# Designing a Minibinder against DNA Topoisomerase III from Lachnospiraceae

The target is DNA topoisomerase III from Lachnospiraceae, and the binder is an 89-residue minibinder.

Target sequence: MARELVQTHAAVQEDKKGLFREEKTSIGKCPRCGSPVHEGKKNYYCSNRECAFAMWKNDRFFEERKTAFSPKIAAALLKSGKVNVKKLYSPKTGKTYDGIIVLADTGGKYVNYRIEVRKN

Starting binder, the first template: GYRDMSTDELLKWIVVDLMYLISDPTLENLMRAMAVFFVLLERMSMKDATRAIAKQIRKANAGFENAARTMLEALGEFVEYVKEYRKSQ

Modelled complex:
């Protein structure tokens, strides 16, 4: 049954009645088109529908490393393309480590991430 | 209009609409997704439309894919309900 779609309708009706103070704040600029990026229910998404850039909260990169993909981390990635994160989990070693997550967006249909590799 | 778009373009566009509906489940985003879905149903059966959309979803990010499959099922059921309701009027 379409319960989630019914909940969507109810939320719009409450907004029209002025019962909710809803204002979408930008957490940063989209790296593809420069439009504001918002926090959504399951992602951080570009406000420009023709761009459709999105970073998903349940992306395997973050889940495998047992790291919550918080709005703070998302904002840092949007601002500078990288972010220092403590206590990342390594499935290979079973230990935690501190690292720099880098936004590896090539403009394709996927937004990817990597850990910055130190030379030397 | 949507009716001017090729079927391939509509299939890509509905996936975008699904993403925005998942991100921000408002009536406006629901109506956008439904509008594209109804145009697809002028060209193919519900079974074929659902299958074609699901195929486009498989090409997407894994985080999106699970949410999109659930939303597609809900949207398809809702669209079918609306079609049956209109017939009963």
């Amino acid at each position: 049954m379409a319960r989630e779609l019914v909940q969507t309708h109810a939320a719009v009706q409450e907004d029209k009645k002025g019962l909710f103070r809803e204002e979408k704040t930008s957490i940063g600029k989209c790296p593809r088109c420069g439009s504001p990026v918002h926090e959504g229910k399951k992602n951080y998404y570009c406000s420009n529908r023709e761009c459709a850039f999105a970073m998903w909260k349940n992306d395997r990169f973050f889940e495998e490393r047992k790291t919550a993909f918080s709005p703070k981390i998302a904002a840092a990635l949007l601002k500078s393309g990288k972010v220092n994160v403590k206590k990342l989990y390594s499935p290979k070693t079973g230990k935690t480590y501190d690292g720099i997550i880098v936004l590896a967006d090539t403009g394709g249909k996927y937004v990817n991430y990597r850990i910055e590799v130190r030379k030397n | 209009g949507y009716r001017d778009m090729s079927t391939d373009e509509l299939l890509k566009w509905i996936v975008v609409d699904l993403m925005y509906l998942i991100s921000d489940p408002t009536l406006e985003n629901l109506m956008r997704a439904m509008a594209v879905f109804f145009v697809l149903l002028e060209r193919m059966s519900m079974k074929d439309a659902t299958r074609a959309i699901a195929k486009q979803i498989r090409k997407a990010n894994a985080g999106f894919e699970n949410a999109a499959r659930t939303m597609l099922e809900a949207l398809g059921e809702f669209v079918e309900y609306v079609k049956e309701y209109r017939k009963s009027q």

All structures, contacts and outcomes below were computed from models and interface scores, not measured by experiment.

## 1. R32->E / F64->H / E73->K

In the template, R32 on helix 2 lay against the target's R49, a residue of like charge. F64, in a loop, packed on the target's W56, while E73 on helix 4 had no steady target contact. The variant combined all three mutations.

It was far inferior by the score, and the template was kept. The model gave no reliable placement, so no new contacts can be read. The old contacts do not explain the result: a glutamate near R49 would be expected to attract it.

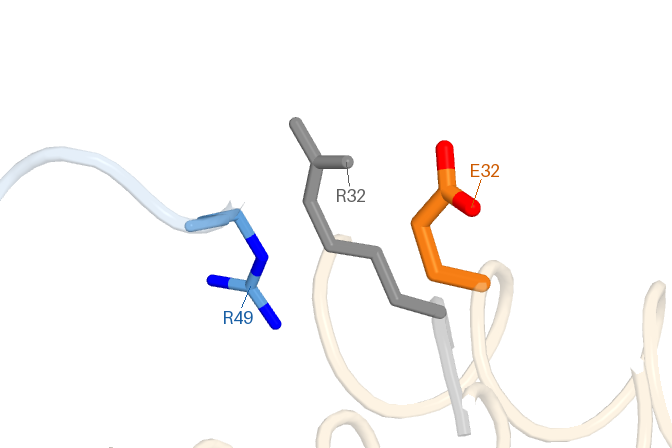
Close-up of R32->E laid onto the template's pose, with the old side chain in gray, the new one in orange and the target's R49 in blue. Here and below, any dashes link polar atoms that lie close in one sampled model; only those that persist from model to model count as bonds in the text.

## 2. M19->D / S23->A / N61->Q

M19 and S23 sit on helix 1. M19 packed on the target's A52 and W56; S23 packed on Y45, hydrogen-bonded to N43 and shared a backbone-to-backbone hydrogen bond with K41. N61, on helix 3, hydrogen-bonded to the target's D59 and packed on Y110.

This variant was predicted to bind much worse, so the template stood. Its pose was too uncertain to show replacement contacts. A likely contributor is the charged aspartate, a poor match for the nonpolar surface that M19 had covered, though the three mutations were not separated.

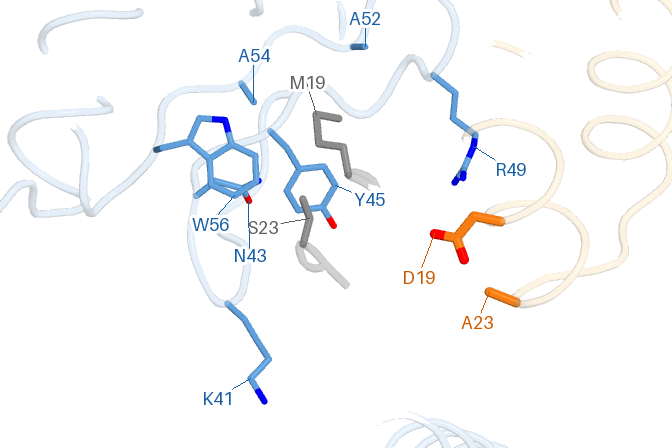
Close-up of M19->D and S23->A laid onto the template's pose, with the target's K41, N43, Y45, R49, A52, A54 and W56.

## 3. M19->N / L30->M / M71->E

Here position 19 received a polar but uncharged side chain in place of the methionine that packed on the target's A52 and W56. L30 on helix 2 and M71 on helix 4 had no steady target contacts in the template.

The modelled interaction became far weaker, and the template was unchanged. Again the binder could not be placed with confidence. The contacts do not show which mutation was responsible.

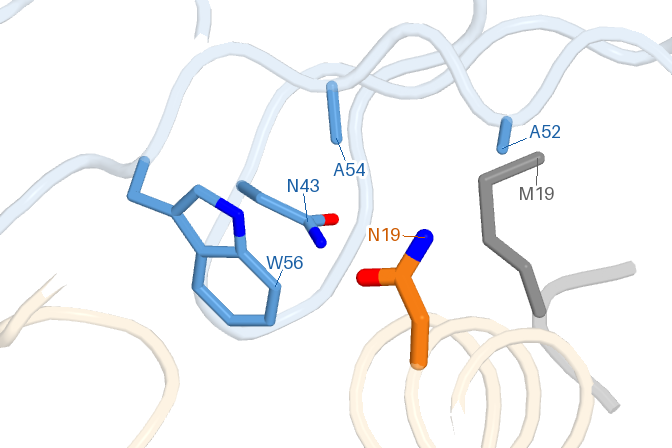
Close-up of M19->N with the target's N43, A52, A54 and W56.

## 4. L27->I / N61->G

L27, on helix 2, packed on the target's V12. N61 contributed its hydrogen bond to D59 and its packing on Y110; glycine would remove that side chain altogether.

Predicted binding was essentially unchanged, and the template was retained. The binder shifted, leaving I27 only grazing V12 and G61 only grazing Y110. R32 lost its packing on the target's R49, while V16 gained packing there and Y20 gained packing on C46. These gains probably offset the losses.

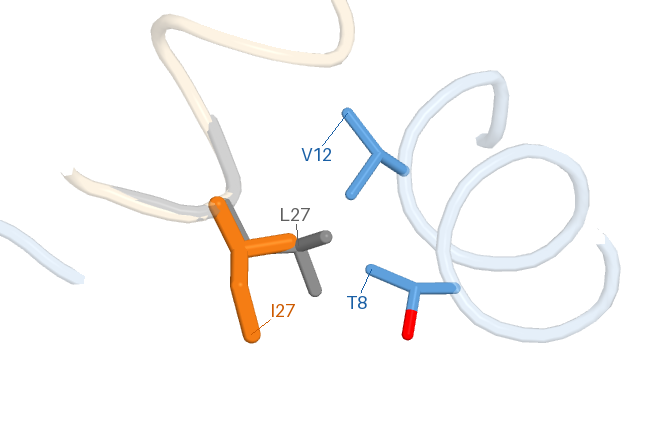
Close-up of L27->I, with the old binder laid onto the new pose and the target's T8 and V12 shown.

## 5. D24->K / N61->I

D24 lies in the loop after helix 1. It formed a salt bridge with the target's K24, although the target's E22, of like charge, was also close. N61 made the same contacts with D59 and Y110 as before.

By the score, this variant was greatly inferior; neither mutation was carried forward. No dependable pose emerged. The charge reversal at position 24 offers a plausible reason, since it sets a lysine against the target's lysine, but N61->I may also have mattered.

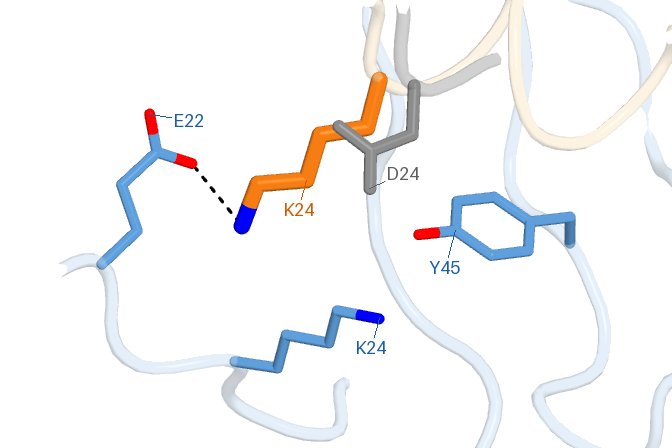
Close-up of D24->K with the target's E22, K24 and Y45.

## 6. I14->F / A60->D

I14, on helix 1, had no steady target contact. A60, on helix 3, used its backbone to hydrogen-bond to the target's Y110.

The score barely distinguished this variant from the template, which stayed in place. F14 still made no steady contact, and D60 only brushed K109 and Y110. The pose shifted, costing R32 its packing on R49 and K59 its backbone hydrogen bond to Y110. Those contacts may have contributed little to the score, or the shift may have compensated for them.

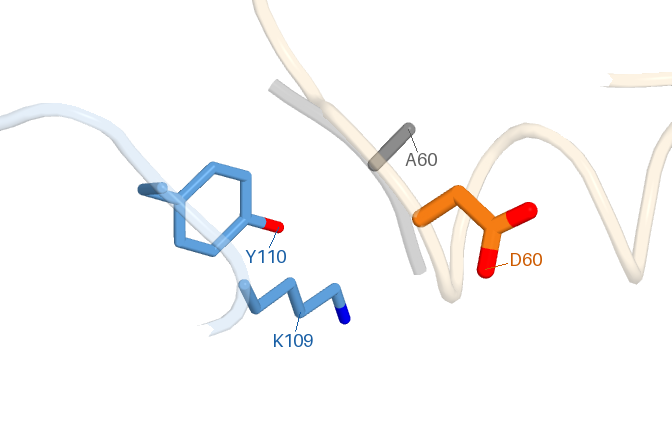
Close-up of A60->D with the target's K109 and Y110.

## 7. Y20->F / S23->A

Y20, on helix 1, packed on the target's Y45, R49 and A52, and its side chain hydrogen-bonded to the backbone of C46 and N48. S23 bonded to N43 and packed on Y45. Each mutation removes a hydroxyl group while changing the side chain's size very little.

The pair was predicted to destabilize the complex severely, and the template was kept. The resulting pose was unreliable. The likely reason is the loss of hydrogen bonding from one or both hydroxyls.

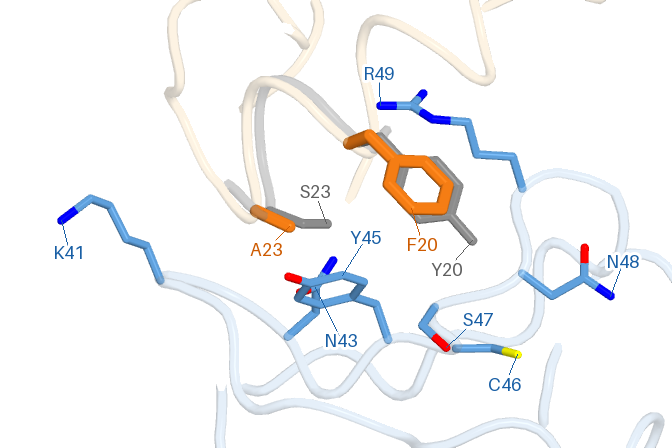
Close-up of Y20->F and S23->A with the target's K41, N43, Y45, C46, S47, N48 and R49.

## 8. Y20->W / R32->D / N61->V

This variant changed Y20 again, this time to a larger aromatic residue. It also reversed the charge of R32, which packed on the target's R49, and replaced N61, the partner of D59 and Y110, with a nonpolar valine.

Predicted binding was sharply reduced, leaving the template as it was. The model did not settle on a trustworthy arrangement. Tryptophan is bulkier than tyrosine and lacks its hydroxyl, which may have hurt, but the three effects cannot be separated.

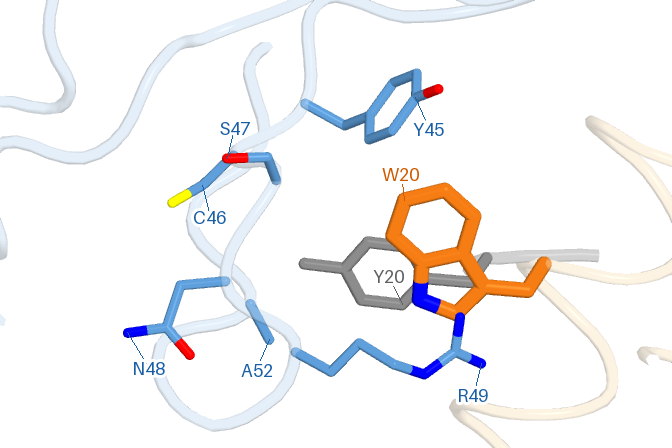
Close-up of Y20->W laid onto the template's pose, with the target's Y45, C46, S47, N48, R49 and A52.

## 9. M19->N / A60->E / F64->H

M19 still packed on the target's A52 and W56, A60 made its backbone hydrogen bond to Y110, and F64 packed on W56. All three positions were changed together.

This variant was predicted to bind better, so it became the new template, carrying N19, E60 and H64. N19 hydrogen-bonded to the target's N43, H64 packed on Y110, and E60 lightly touched K109 and Y110. As the pose shifted, the binder's N66 packed on N58 and hydrogen-bonded to that residue's backbone and to E63. These new polar contacts probably helped, but no single mutation can be credited.

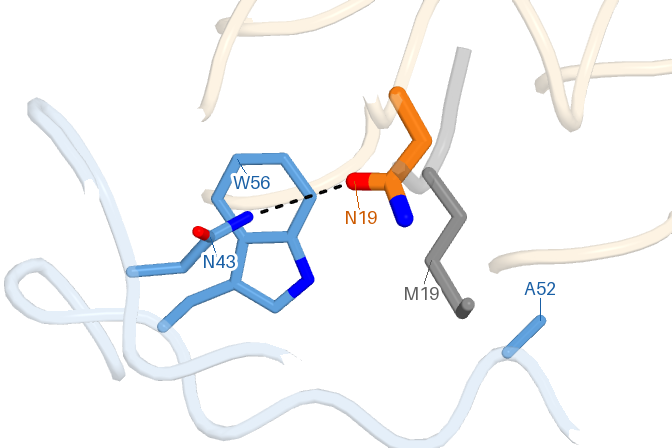
Close-up of M19->N, with the old binder laid onto the new pose and the target's N43, A52 and W56 shown.

## 10. V39->I / M71->E

V39, on helix 2, had no steady target contact. M71 did have one in the new template, where it packed on the target's W56.

The modelled interaction got weaker, and the template was not replaced. I39 remained without a steady contact, E71 only skimmed W56 and K109, and N19 lost its hydrogen bond to N43. A charged glutamate is probably a poorer partner than methionine for the aromatic W56.

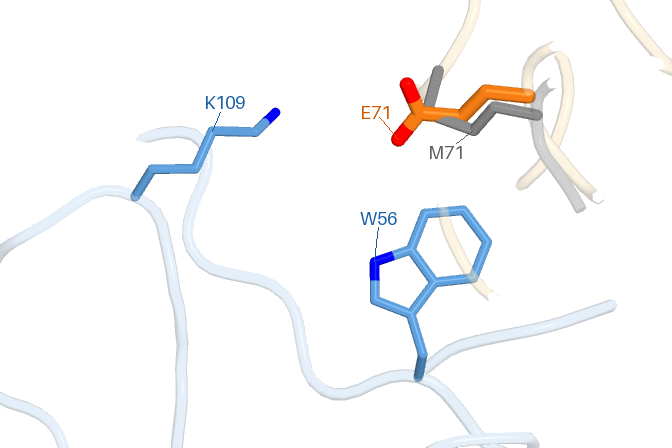
Close-up of M71->E with the target's W56 and K109.

## 11. R3->K / E60->W

R3, in a loop, made no steady target contact. E60 had only light contact with the target's K109 and Y110.

Predicted binding was level with the template's, and neither mutation was adopted. K3 still made no steady contact, while W60 packed on the target's A52. The large aromatic side chain evidently found a surface, but that contact brought no clear gain.

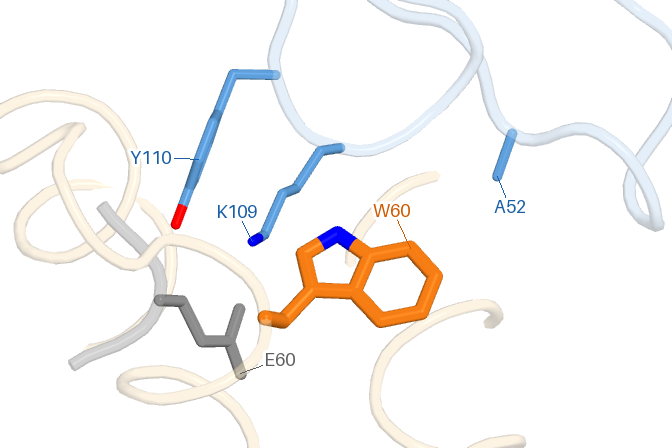
Close-up of E60->W with the target's A52, K109 and Y110.

## 12. R32->A / F38->W

R32 continued to pack on the target's R49 despite their like charges. F38, also on helix 2, had no steady target contact.

The variant scored far below the template, which was retained. Neither A32 nor W38 made a steady contact, although V16 gained packing on R49 and Y20 gained a hydrogen bond to R49's backbone. Losing the long arginine side chain may have removed useful packing, but F38->W was not tested separately.

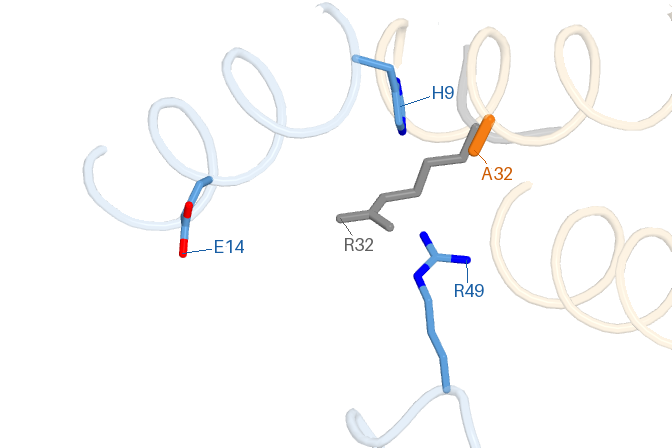
Close-up of R32->A with the target's H9, E14 and R49.

## 13. V16->I / A35->P

V16, on helix 1, lightly touched the target's R49. A35, within helix 2, had no steady target contact.

This variant was predicted to bind far worse, and the template remained. I16 touched R49 no more than V16 had. D17 lost its salt bridge with R49 and N19 its hydrogen bond to N43, while E77 gained packing on A2. Proline commonly disrupts helices, so A35->P is a plausible cause.

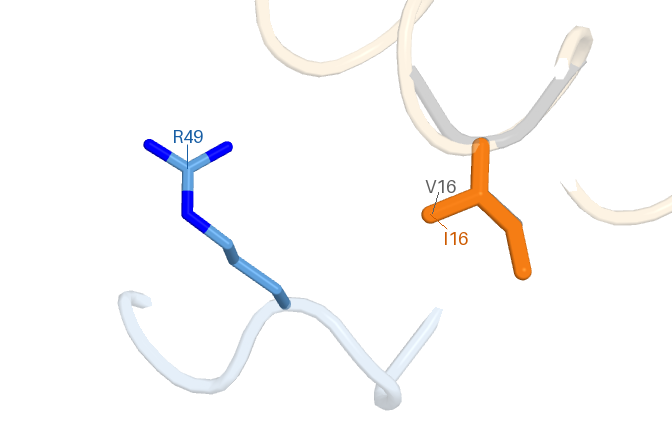
Close-up of V16->I, with the old binder laid onto the new pose and the target's R49 shown.

## 14. R3->K / R32->F / N61->Q

R3 had no steady contact, R32 packed on the target's R49, and N61 now only grazed Y110. The variant altered all three.

It was far inferior by the score, so the template held. Yet F32 still packed on R49, Q61 both packed on and hydrogen-bonded to Y110, and Y81 gained packing on H9. K3 remained without a steady contact. The listed contacts do not explain so large a loss.

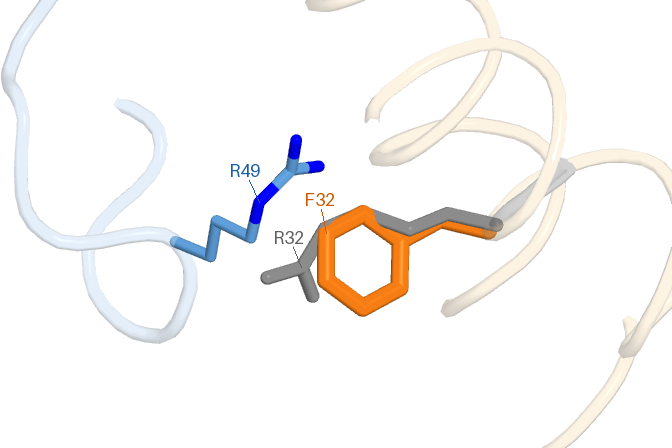
Close-up of R32->F, with the old binder laid onto the new pose and the target's R49 shown.

## 15. I22->K / E28->D

I22, on helix 1, packed on the target's K42 and W56. E28, on helix 2, had no steady target contact.

The mutations were predicted to destabilize the complex strongly, and the template was unchanged. No firm pose was obtained. Placing a lysine near the target's K42 would bring like charges together, which is a likely reason.

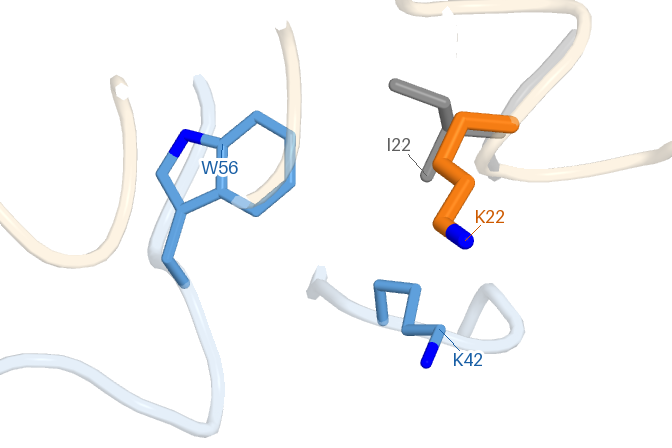
Close-up of I22->K laid onto the template's pose, with the target's K42 and W56.

## 16. N19->M / E65->D

N19 hydrogen-bonded to the target's N43. E65, on helix 4, made no steady target contact. The first mutation restored the methionine of the starting design; the second shortened an acidic side chain.

Predicted binding was greatly improved, and this variant became the template, keeping E60 and H64 alongside M19 and D65. M19 packed on the target's A52, A54 and W56, D65 just touched R60, and H64 gained a hydrogen bond to N112. The nonpolar methionine probably suits that surface better than asparagine, although E65->D was not isolated.

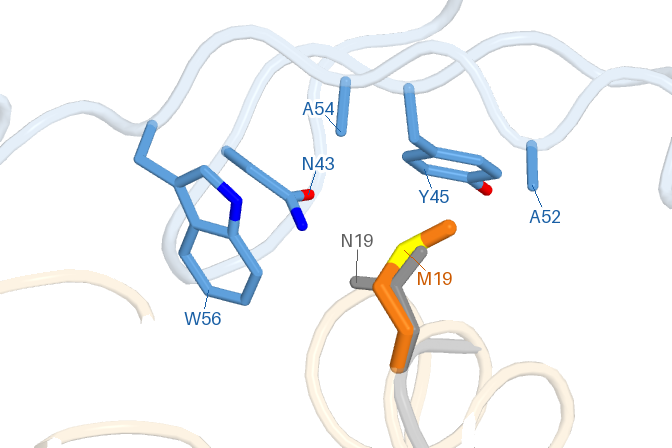
Close-up of N19->M, with the old binder laid onto the new pose and the target's N43, Y45, A52, A54 and W56 shown.

## 17. M19->W / R32->K / R69->F

M19 now packed on the target's A52, A54 and W56, and R32 on R49. R69, on helix 4, barely reached N58.

The modelled interaction became much weaker, so none of these mutations was kept. The new pose was not dependable. Tryptophan may be too bulky for the site that held methionine, but the other two mutations leave this uncertain.

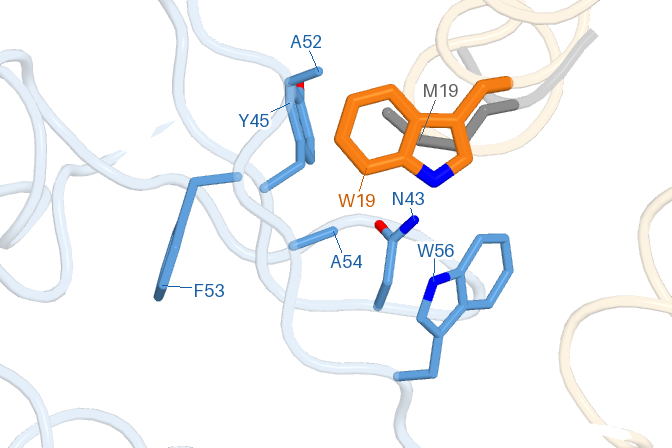
Close-up of M19->W with the target's N43, Y45, A52, F53, A54 and W56.

## The final design

The best design was the variant from trial 16. It differs from the start by A60->E, F64->H and E65->D, and is predicted to bind far better.

Final binder: GYRDMSTDELLKWIVVDLMYLISDPTLENLMRAMAVFFVLLERMSMKDATRAIAKQIRKENAGHDNAARTMLEALGEFVEYVKEYRKSQ

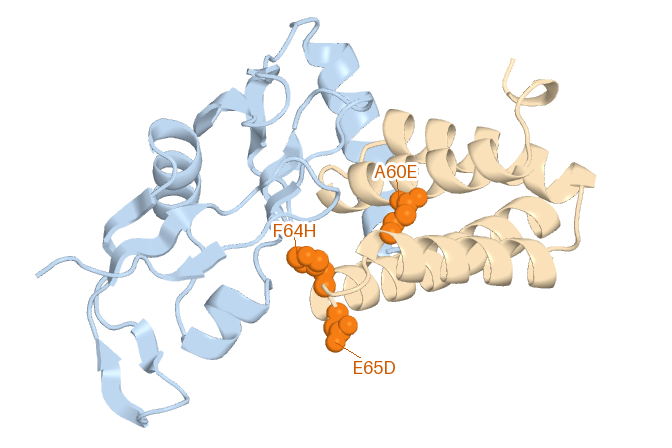
The whole final complex, with the target in pale blue, the binder in pale orange and the side chains changed from the start (E60, H64 and D65) as orange spheres.

## What this target wants from a binder

The predictions favor a helix 1 that combines nonpolar packing with precise polar contacts. Position 19 favors methionine against the target's A52, A54 and W56. Asparagine appeared in one better variant, but returning to methionine, together with E65->D, scored far higher; aspartate and tryptophan appeared only in losing combinations. Position 22 favors a nonpolar residue such as isoleucine beside K42 and W56.

Tyrosine at 20 and serine at 23 offer both packing and hydrogen bonding. Variants that lost these hydroxyls fared much worse, though never as single mutations. At position 24, an acidic residue suits the target's K24. D17, which pairs with R49, was never mutated, but its salt bridge is a sound one to preserve.

R32 is best kept, with some doubt about why. Glutamate, aspartate, alanine, phenylalanine and lysine all appeared in far worse variants, always with other mutations, and its like charge to R49 offers no simple explanation.

On helix 4, methionine at 71 suits W56 better than glutamate appears to, and N66 adds polar contacts to N58 and E63. Position 60 tolerates varied side chains, and histidine at 64 can serve Y110 and N112 in the right context. Position 61 is less clear: glycine was tolerated alongside L27->I, while other replacements appeared only in losing combinations.

The main things to avoid are lysines facing the target's K24 or K42, charge against its nonpolar surface around A52 and W56, and proline within helix 2.